CcmK2 is a shell protein of the carboxysome, the carbon-fixing compartment of Synechocystis sp. The site in play is a sheet of strands, with hydrophobic side chains among charged ones, plus an adjoining loop and nearby helical segments.

Target: SIAVGMIETRGFPAVVEAADSMVKAARVTLVGYEKIGSGRVTVIVRGDVSEVQASVSAGIEAANRVNGGEVLSTHIIARPHENLEYVLPIRYTEEVEQFRTY

Starting antibody Fv: VH: EVQLVESGGGLVQPGRSLRLSCTASGFTSFYPVDSWVRQAPGKGLEWVAEISNTIKGPHTEYAESVKGRFTISRDDSKSIVYLQMNSLRTEDTALYYCTRLSLSLDESEDFIILRIGVWGKGTTVTVSS VL: DIQMTQSPSSVSASVGDRVTITCRASQSIDDDLNWYQQKPGKAPKLLIYAADKLQSGVPSRFSGSGSGTDFTLTISSLQPEDFASYFCQQYDAYPYTFGGGTKVEME

Modelled complex:
Amino acid sequence: SIAVGMIETRGFPAVVEAADSMVKAARVTLVGYEKIGSGRVTVIVRGDVSEVQASVSAGIEAANRVNGGEVLSTHIIARPHENLEYVLPIRYTEEVEQFRTY
Amino acid sequence: EVQLVESGGGLVQPGRSLRLSCTASGFTSFYPVDSWVRQAPGKGLEWVAEISNTIKGPHTEYAESVKGRFTISRDDSKSIVYLQMNSLRTEDTALYYCTRLSLSLDESEDFIILRIGVWGKGTTVTVSS
Amino acid sequence: DIQMTQSPSSVSASVGDRVTITCRASQSIDDDLNWYQQKPGKAPKLLIYAADKLQSGVPSRFSGSGSGTDFTLTISSLQPEDFASYFCQQYDAYPYTFGGGTKVEME
Repeated sequence: SIAVGMIETRGFPAVVEAADSMVKAARVTLVGYEKIGSGRVTVIVRGDVSEVQASVSAGIEAANRVNGGEVLSTHIIARPHENLEYVLPIRYTEEVEQFRTY
Repeated sequence: EVQLVESGGGLVQPGRSLRLSCTASGFTSFYPVDSWVRQAPGKGLEWVAEISNTIKGPHTEYAESVKGRFTISRDDSKSIVYLQMNSLRTEDTALYYCTRLSLSLDESEDFIILRIGVWGKGTTVTVSS
Repeated sequence: DIQMTQSPSSVSASVGDRVTITCRASQSIDDDLNWYQQKPGKAPKLLIYAADKLQSGVPSRFSGSGSGTDFTLTISSLQPEDFASYFCQQYDAYPYTFGGGTKVEME
């Protein structure tokens, strides 16, 4: 299935390291970057769900290795072909919720 | 259709408190960053406060003019954003808007990322003796 | 705080006119700039983000340009619904300050 993975960091250097590691670690396509303000930047990738999961894991590790880098949030959105409810309320993906500790 | 609706404004005396609420509905997106922005009569727009979620918990920021007096919070289970306003002053008199910035995926093709910014219609706070 | 200086404060224009509004930041804000439209009694509506990116659903006659300190909003051919006030806002650093606004009025 098609999935989207996202890593938000404080600072551009960390998000670039995350993006590099994400595309090298798995078969994912870089969608782009989004800035929301005050140095918060999100990198977005897409691919099969298992590839996106591996990609995000590698990206988190890479971003954390950057001096002064900080991962602020991550998301993996698995897209069922015709069921948007599964994508938006990510309730069944409780194994990944530990990365979103709120 | 996405919507933000503010409530809780009114006329209060200086030194008193008010709690504004902002109810969000129709959102099918992620990474919401919620803010309060105010517009005093005859004046421009002033950013007041912001809240977003991070893996370490909520992140909040405040304008210096309200820091220590106002508290922004969010109840995700109810889809409500709050602004607790303590020690109100006459210069806090304004129309208060709730705003939300979020990311969304365009479902048509290729997972194009959309940046969605929405404002409510505002709630009026008047601080006067 | 980053000051946002917007000009002109008002402009009188006719349907079909090209309208240009400028915004200057007191320090570099890269491209972290929003443009909003606000009609009387209504909330602001986001038109442009990241200085030059058109928000979904906004007509292509609106465009933005600039980076650093100088920014421009252009309406290529003014329509009757475009008579409104326009505001810039920087989001490079807290607090996210706004420009003073430009009122676009019918001649």

Every structure here is predicted, and every effect comes from comparing computed interfaces, with nothing measured. Numbering runs sequentially along each chain. Antibody residues are marked heavy or light, and unmarked residues are the target's. Each step is built on and compared with the running best, initially the starting design.

Q: Heavy F30 rests on M6 and I77, while heavy L103 grazes E34. What does heavy F30G + heavy L103T do?

A: It is expected to reduce affinity greatly and is dropped. No reliable pose emerges, so lost hydrophobic bulk is only a possible cause.

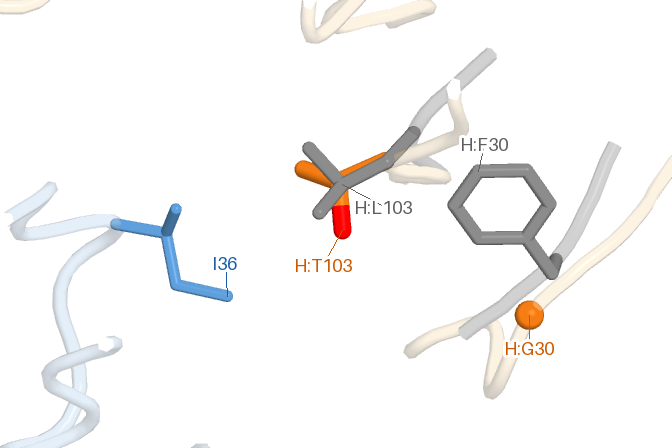
Heavy F30G + heavy L103T near I36, with old side chains overlaid in gray, new ones in orange and the target in blue. Here and below, any dashes link polar atoms that lie close in one sampled model; some don't hold up in repeat predictions, and the text doesn't count them.

Q: In CDR-L3, light Y91 lies against I36 and bonds backbone to backbone with S38, which light D92 brushes. How does light Y91V + light D92S fare?

A: Reduced affinity is expected, so the start stays. The backbone bond survives, but valine seems too short to cover I36, and the shifted pose loses the salt bridge from heavy K56 to E70.

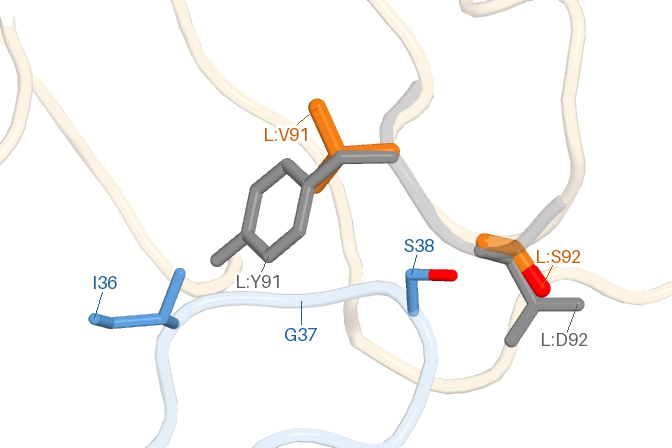
Light Y91V + light D92S beside I36, G37 and S38.

Q: Heavy S52 hydrogen-bonds to R40, and heavy D110 forms a salt bridge with R46. What about heavy S52F + heavy D110G?

A: The pair is expected to reduce affinity and is discarded. Phenylalanine leans on R40, while glycine's backbone bonds to R100. Either lost polar contact could be responsible.

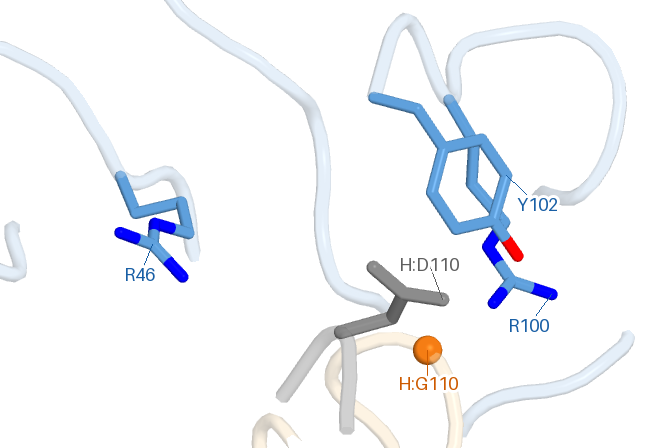
Heavy D110G with R46, R100 and Y102.

Q: Heavy I113 in CDR-H3 contacts E34 and I44, and light A93 skims S38. What follows from heavy I113L + light A93S?

A: A large reduction in affinity is predicted, and neither swap is kept. With no dependable pose, contacts cannot explain why such mild changes cost so much.

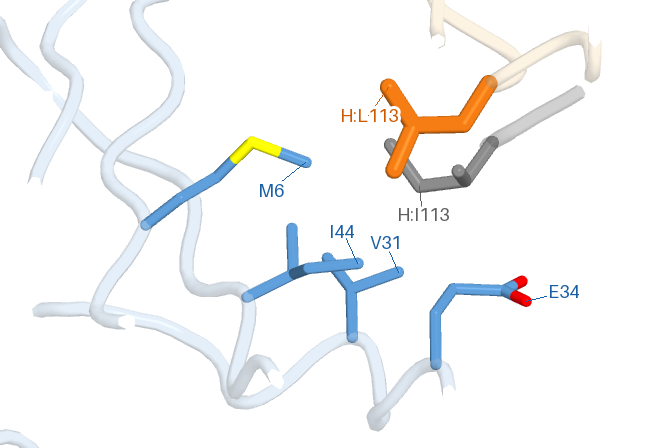
Heavy I113L among M6, V31, E34 and I44.

Q: Heavy Y31 covers M6, S73 and H75, while light Y96 hydrogen-bonds to S38. What does heavy Y31M + light Y96Q bring?

A: Expected affinity hardly moves, and the start remains. Methionine reaches M6, E8, T42 and H75, perhaps offsetting glutamine's loss of steady contact.

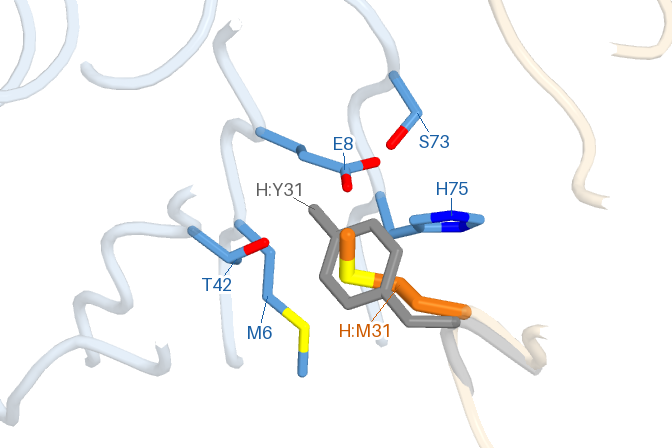
Heavy Y31M with M6, E8, T42, S73 and H75.

Q: Heavy F30 sits on M6 and I77, whereas heavy G57 in CDR-H2 has no lasting contact. How about heavy F30V + heavy G57F?

A: This is expected to reduce affinity sharply and is set aside. The pose is uncertain, though another setback involving a smaller heavy residue 30 suggests that its ring matters.

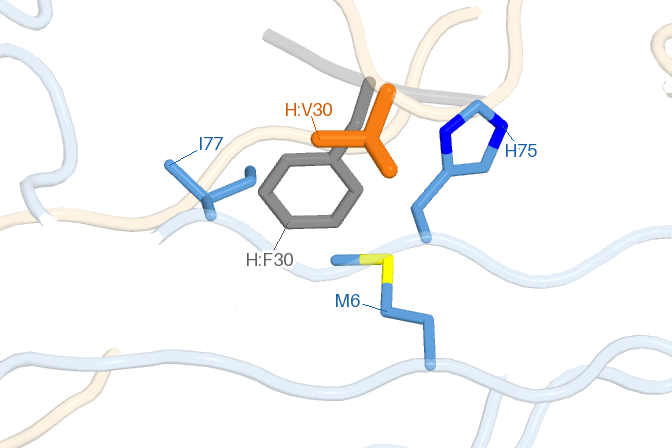
Heavy F30V near M6, H75 and I77.

Q: Heavy Y31 meets M6, S73 and H75, and heavy R115 bonds to the K35 backbone. What happens with heavy Y31L + heavy R115Y?

A: Greatly reduced affinity is expected, so both go. No trustworthy pose shows which swap is responsible.

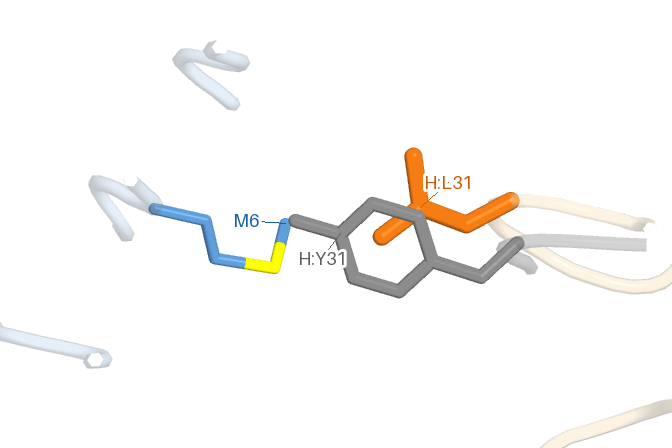
Heavy Y31L near M6.

Q: Heavy D110 holds R46 through both charge and backbone. What does heavy D110G do alone?

A: Predicted affinity stays about level, and the swap is not adopted. Glycine only grazes R46, so the salt bridge looks dispensable, pointing to heavy S52F as the earlier liability.

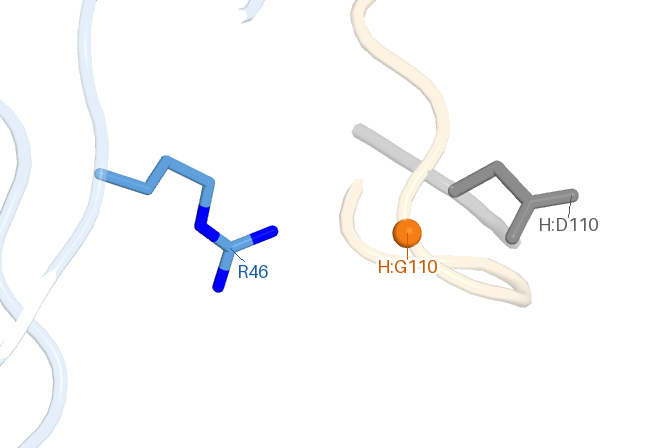
Heavy D110G beside R46.

Q: Heavy P32 in CDR-H1 makes no steady contact, and light A93 just reaches S38. What comes of heavy P32S + light A93S?

A: The pair is expected to enhance affinity greatly and becomes the running best. Neither serine adds contacts, but the pose shifts: heavy Y31 bonds to E8 and meets I36, and heavy E50 forms a salt bridge with R40. Removing proline may let the loop settle, though neither swap is isolated.

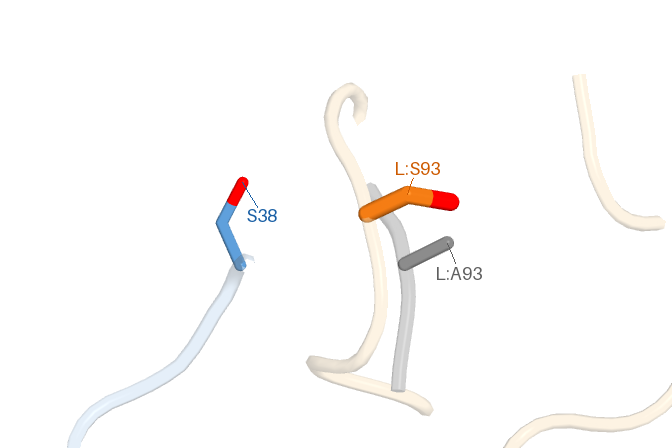
Light A93S next to S38.

Q: Heavy S52 bonds to R40, and heavy L105 now touches V4 and R79. What about heavy S52I + heavy L105F?

A: These swaps are expected to reduce affinity and are dropped. Phenylalanine contacts V4 and I77, while isoleucine presses on R40 without a hydrogen bond, again suggesting that a small polar residue suits that spot.

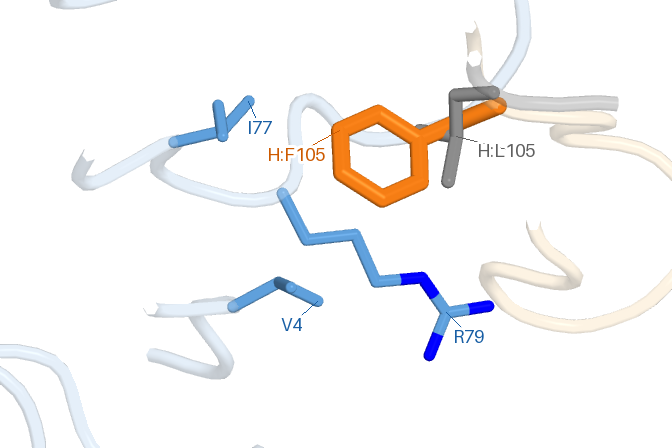
Heavy L105F with V4, I77 and R79.

Q: Light D32 in CDR-L1 forms a salt bridge with K35. How does light D32E fare?

A: Slightly enhanced affinity is expected, and it joins the running best. Glutamate lies against K35 without the bridge. Its extra length may suit the shifted pose, but the contacts give no clear explanation.

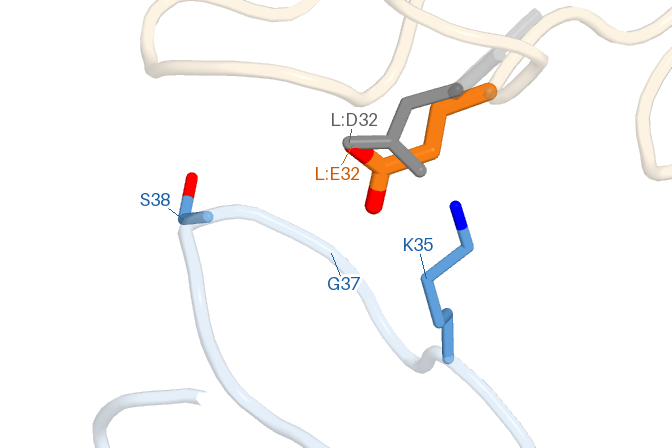
Light D32E with K35, G37 and S38.

Q: Heavy F111 nestles against I2, V4 and R79, while light S93 brushes S38. What does heavy F111T + light S93K do?

A: Little change in affinity is predicted, so the running best stands. Threonine skims T29 and V31, and lysine skims S38. New contacts elsewhere, including heavy F30 on I44, may compensate for the ring.

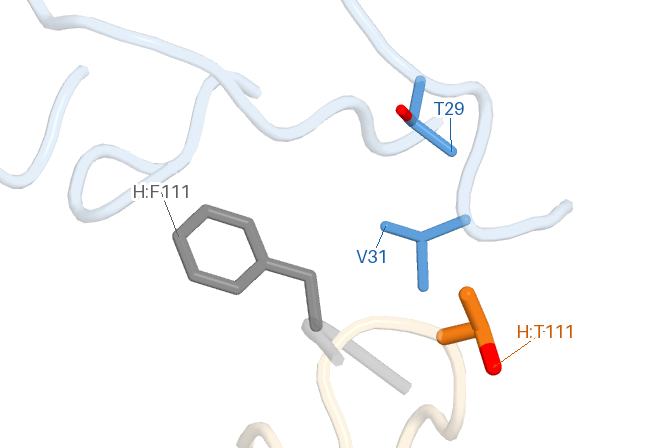
Heavy F111T near T29 and V31.

Q: Light D30 pairs with the positive charge of K35. What happens with light D30V?

A: It is expected to reduce affinity slightly and is left out. Valine scarcely reaches K35, and the shifted pose separates heavy E50 from R40, so the cost may be indirect.

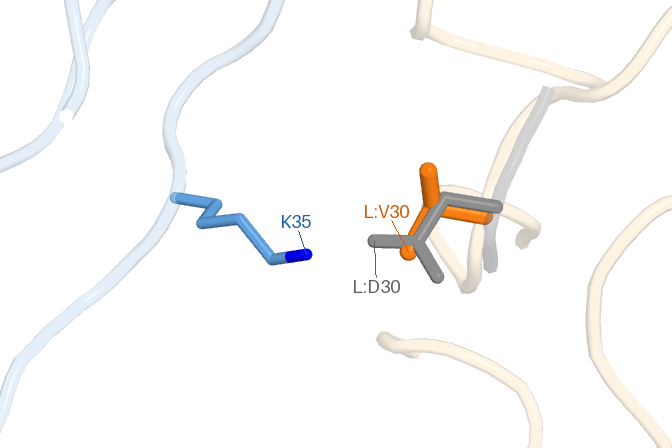
Light D30V beside K35.

Q: In CDR-H3, heavy L105 touches V4 and heavy I113 touches I44. How about heavy L105F + heavy I113L?

A: Expected affinity is essentially unchanged, and neither is kept. Both contacts persist, with phenylalanine adding I44 and leucine adding E34. Different hydrophobic shapes seem tolerable here, although both swaps appeared in earlier losing pairs.

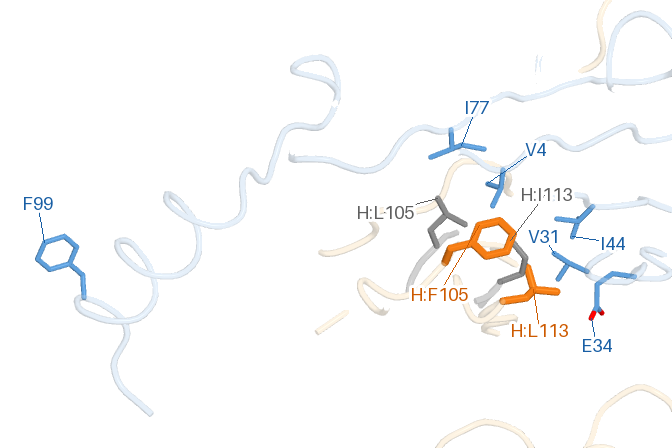
Heavy L105F + heavy I113L among V4, E34, I44 and I77.

Q: Light E32 rests on K35, while light Y91 covers I36 and bonds to the S38 backbone. What does light E32D + light Y91R bring?

A: The prediction is reduced affinity, so the running best holds. Aspartate regains its salt bridge, and arginine keeps the S38 bond but trades packing on I36 for a bond to its backbone. That lost packing probably adds to the cost of undoing a small gain.

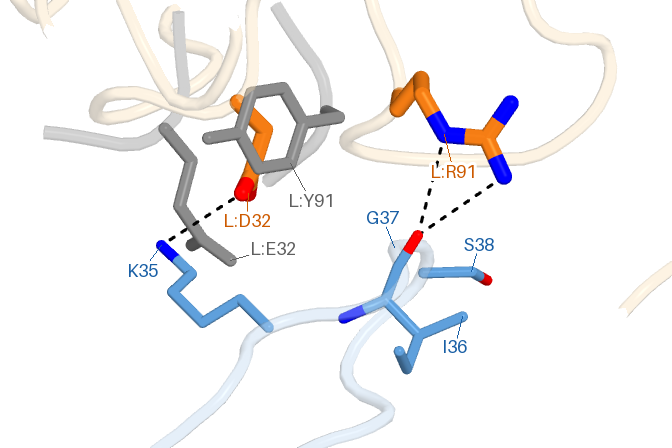
Light E32D + light Y91R along K35, I36, G37 and S38.

Q: Heavy F30 now spans M6, H75 and I77, and heavy L105 meets V4. What follows from heavy F30W + heavy L105I?

A: Together they are expected to enhance affinity slightly, and both are carried forward. Tryptophan covers H75 and I77, isoleucine reaches V4 and P80, and heavy E107 and heavy F111 pick up H81 and P80, respectively. Contact with this helical patch may supply the gain.

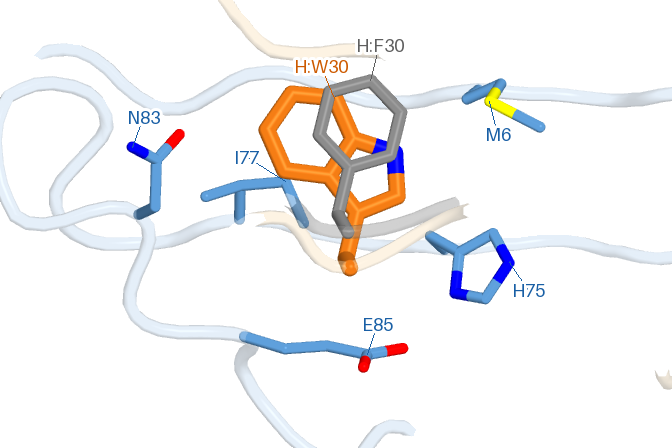
Heavy F30W with M6, H75, I77, N83 and E85.

Q: Light D30 still has its salt bridge to K35. What does light D30L do?

A: Affinity is expected to stay about the same, and the swap is passed over. Leucine makes no lasting contact, while heavy I55 gains V71, F99 and T101, which may make up for the bridge.

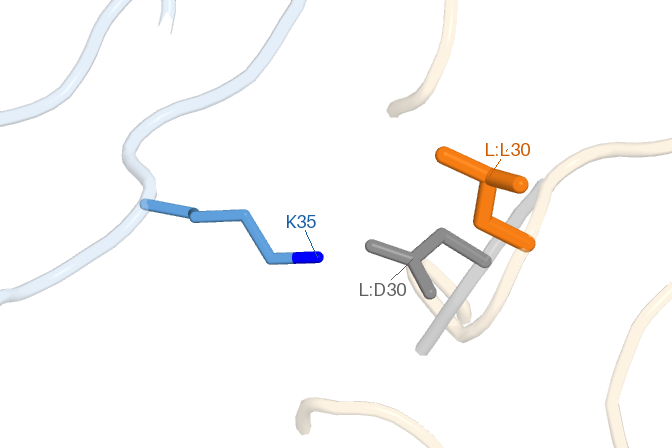
Light D30L near K35.

Q: Heavy Y31 touches M6 and I36 and bonds to E8, while light Y96 lies along G37 and bonds to S38. How does heavy Y31D + light Y96H fare?

A: The pair is expected to reduce affinity greatly and is rejected. Histidine retains a bond to S38 but loses the packing. Aspartate bonds to H75 yet sits near the negative E8, and repulsion may help explain why heavy W30 leaves H75 and I77.

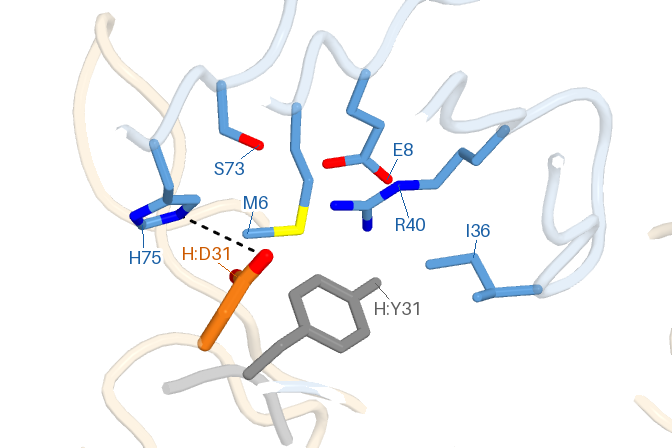
Heavy Y31D among M6, E8, I36 and H75.

The overall best carries heavy F30W + heavy P32S + heavy L105I + light D32E + light A93S. Its interface is confidently modelled, and its affinity is expected to be greatly enhanced over the start.

Final design: VH: EVQLVESGGGLVQPGRSLRLSCTASGFTSWYSVDSWVRQAPGKGLEWVAEISNTIKGPHTEYAESVKGRFTISRDDSKSIVYLQMNSLRTEDTALYYCTRLSLSIDESEDFIILRIGVWGKGTTVTVSS VL: DIQMTQSPSSVSASVGDRVTITCRASQSIDDELNWYQQKPGKAPKLLIYAADKLQSGVPSRFSGSGSGTDFTLTISSLQPEDFASYFCQQYDSYPYTFGGGTKVEME

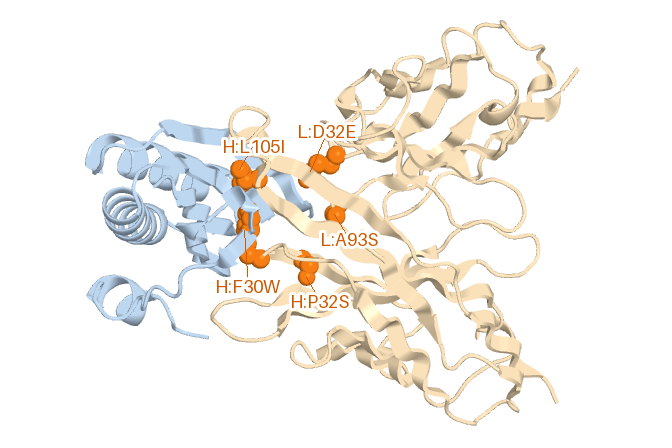
The final complex, with the target pale blue, the antibody pale orange and changed side chains as orange spheres.

On the sheet of CcmK2, the predictions favor a large aromatic at heavy 30 over H75 and I77, and tyrosine at heavy 31 to cover M6 and I36 while bonding to E8. Hydrophobic side chains suit heavy 105 and heavy 113, facing V4 and I44. The largest gain comes with serines at heavy 32 and light 93 together, apparently by repositioning other residues.

Around that core, R40 is best met by small, polar heavy S52 and acidic heavy E50, while heavy I55 bonds to the L72 backbone and heavy K56 and heavy R115 pair with E70 and E34. The light chain does best with tyrosines at 91 and 96 against the target's I36 to S38 stretch, and with acidic residues around K35, though individual salt bridges there can be spared.

Most swaps come in pairs, so the cautions are inferences: avoid shrinking heavy 30, placing negative charge beside E8, putting a bulky hydrophobic residue at heavy 52, or taking the ring from light 91.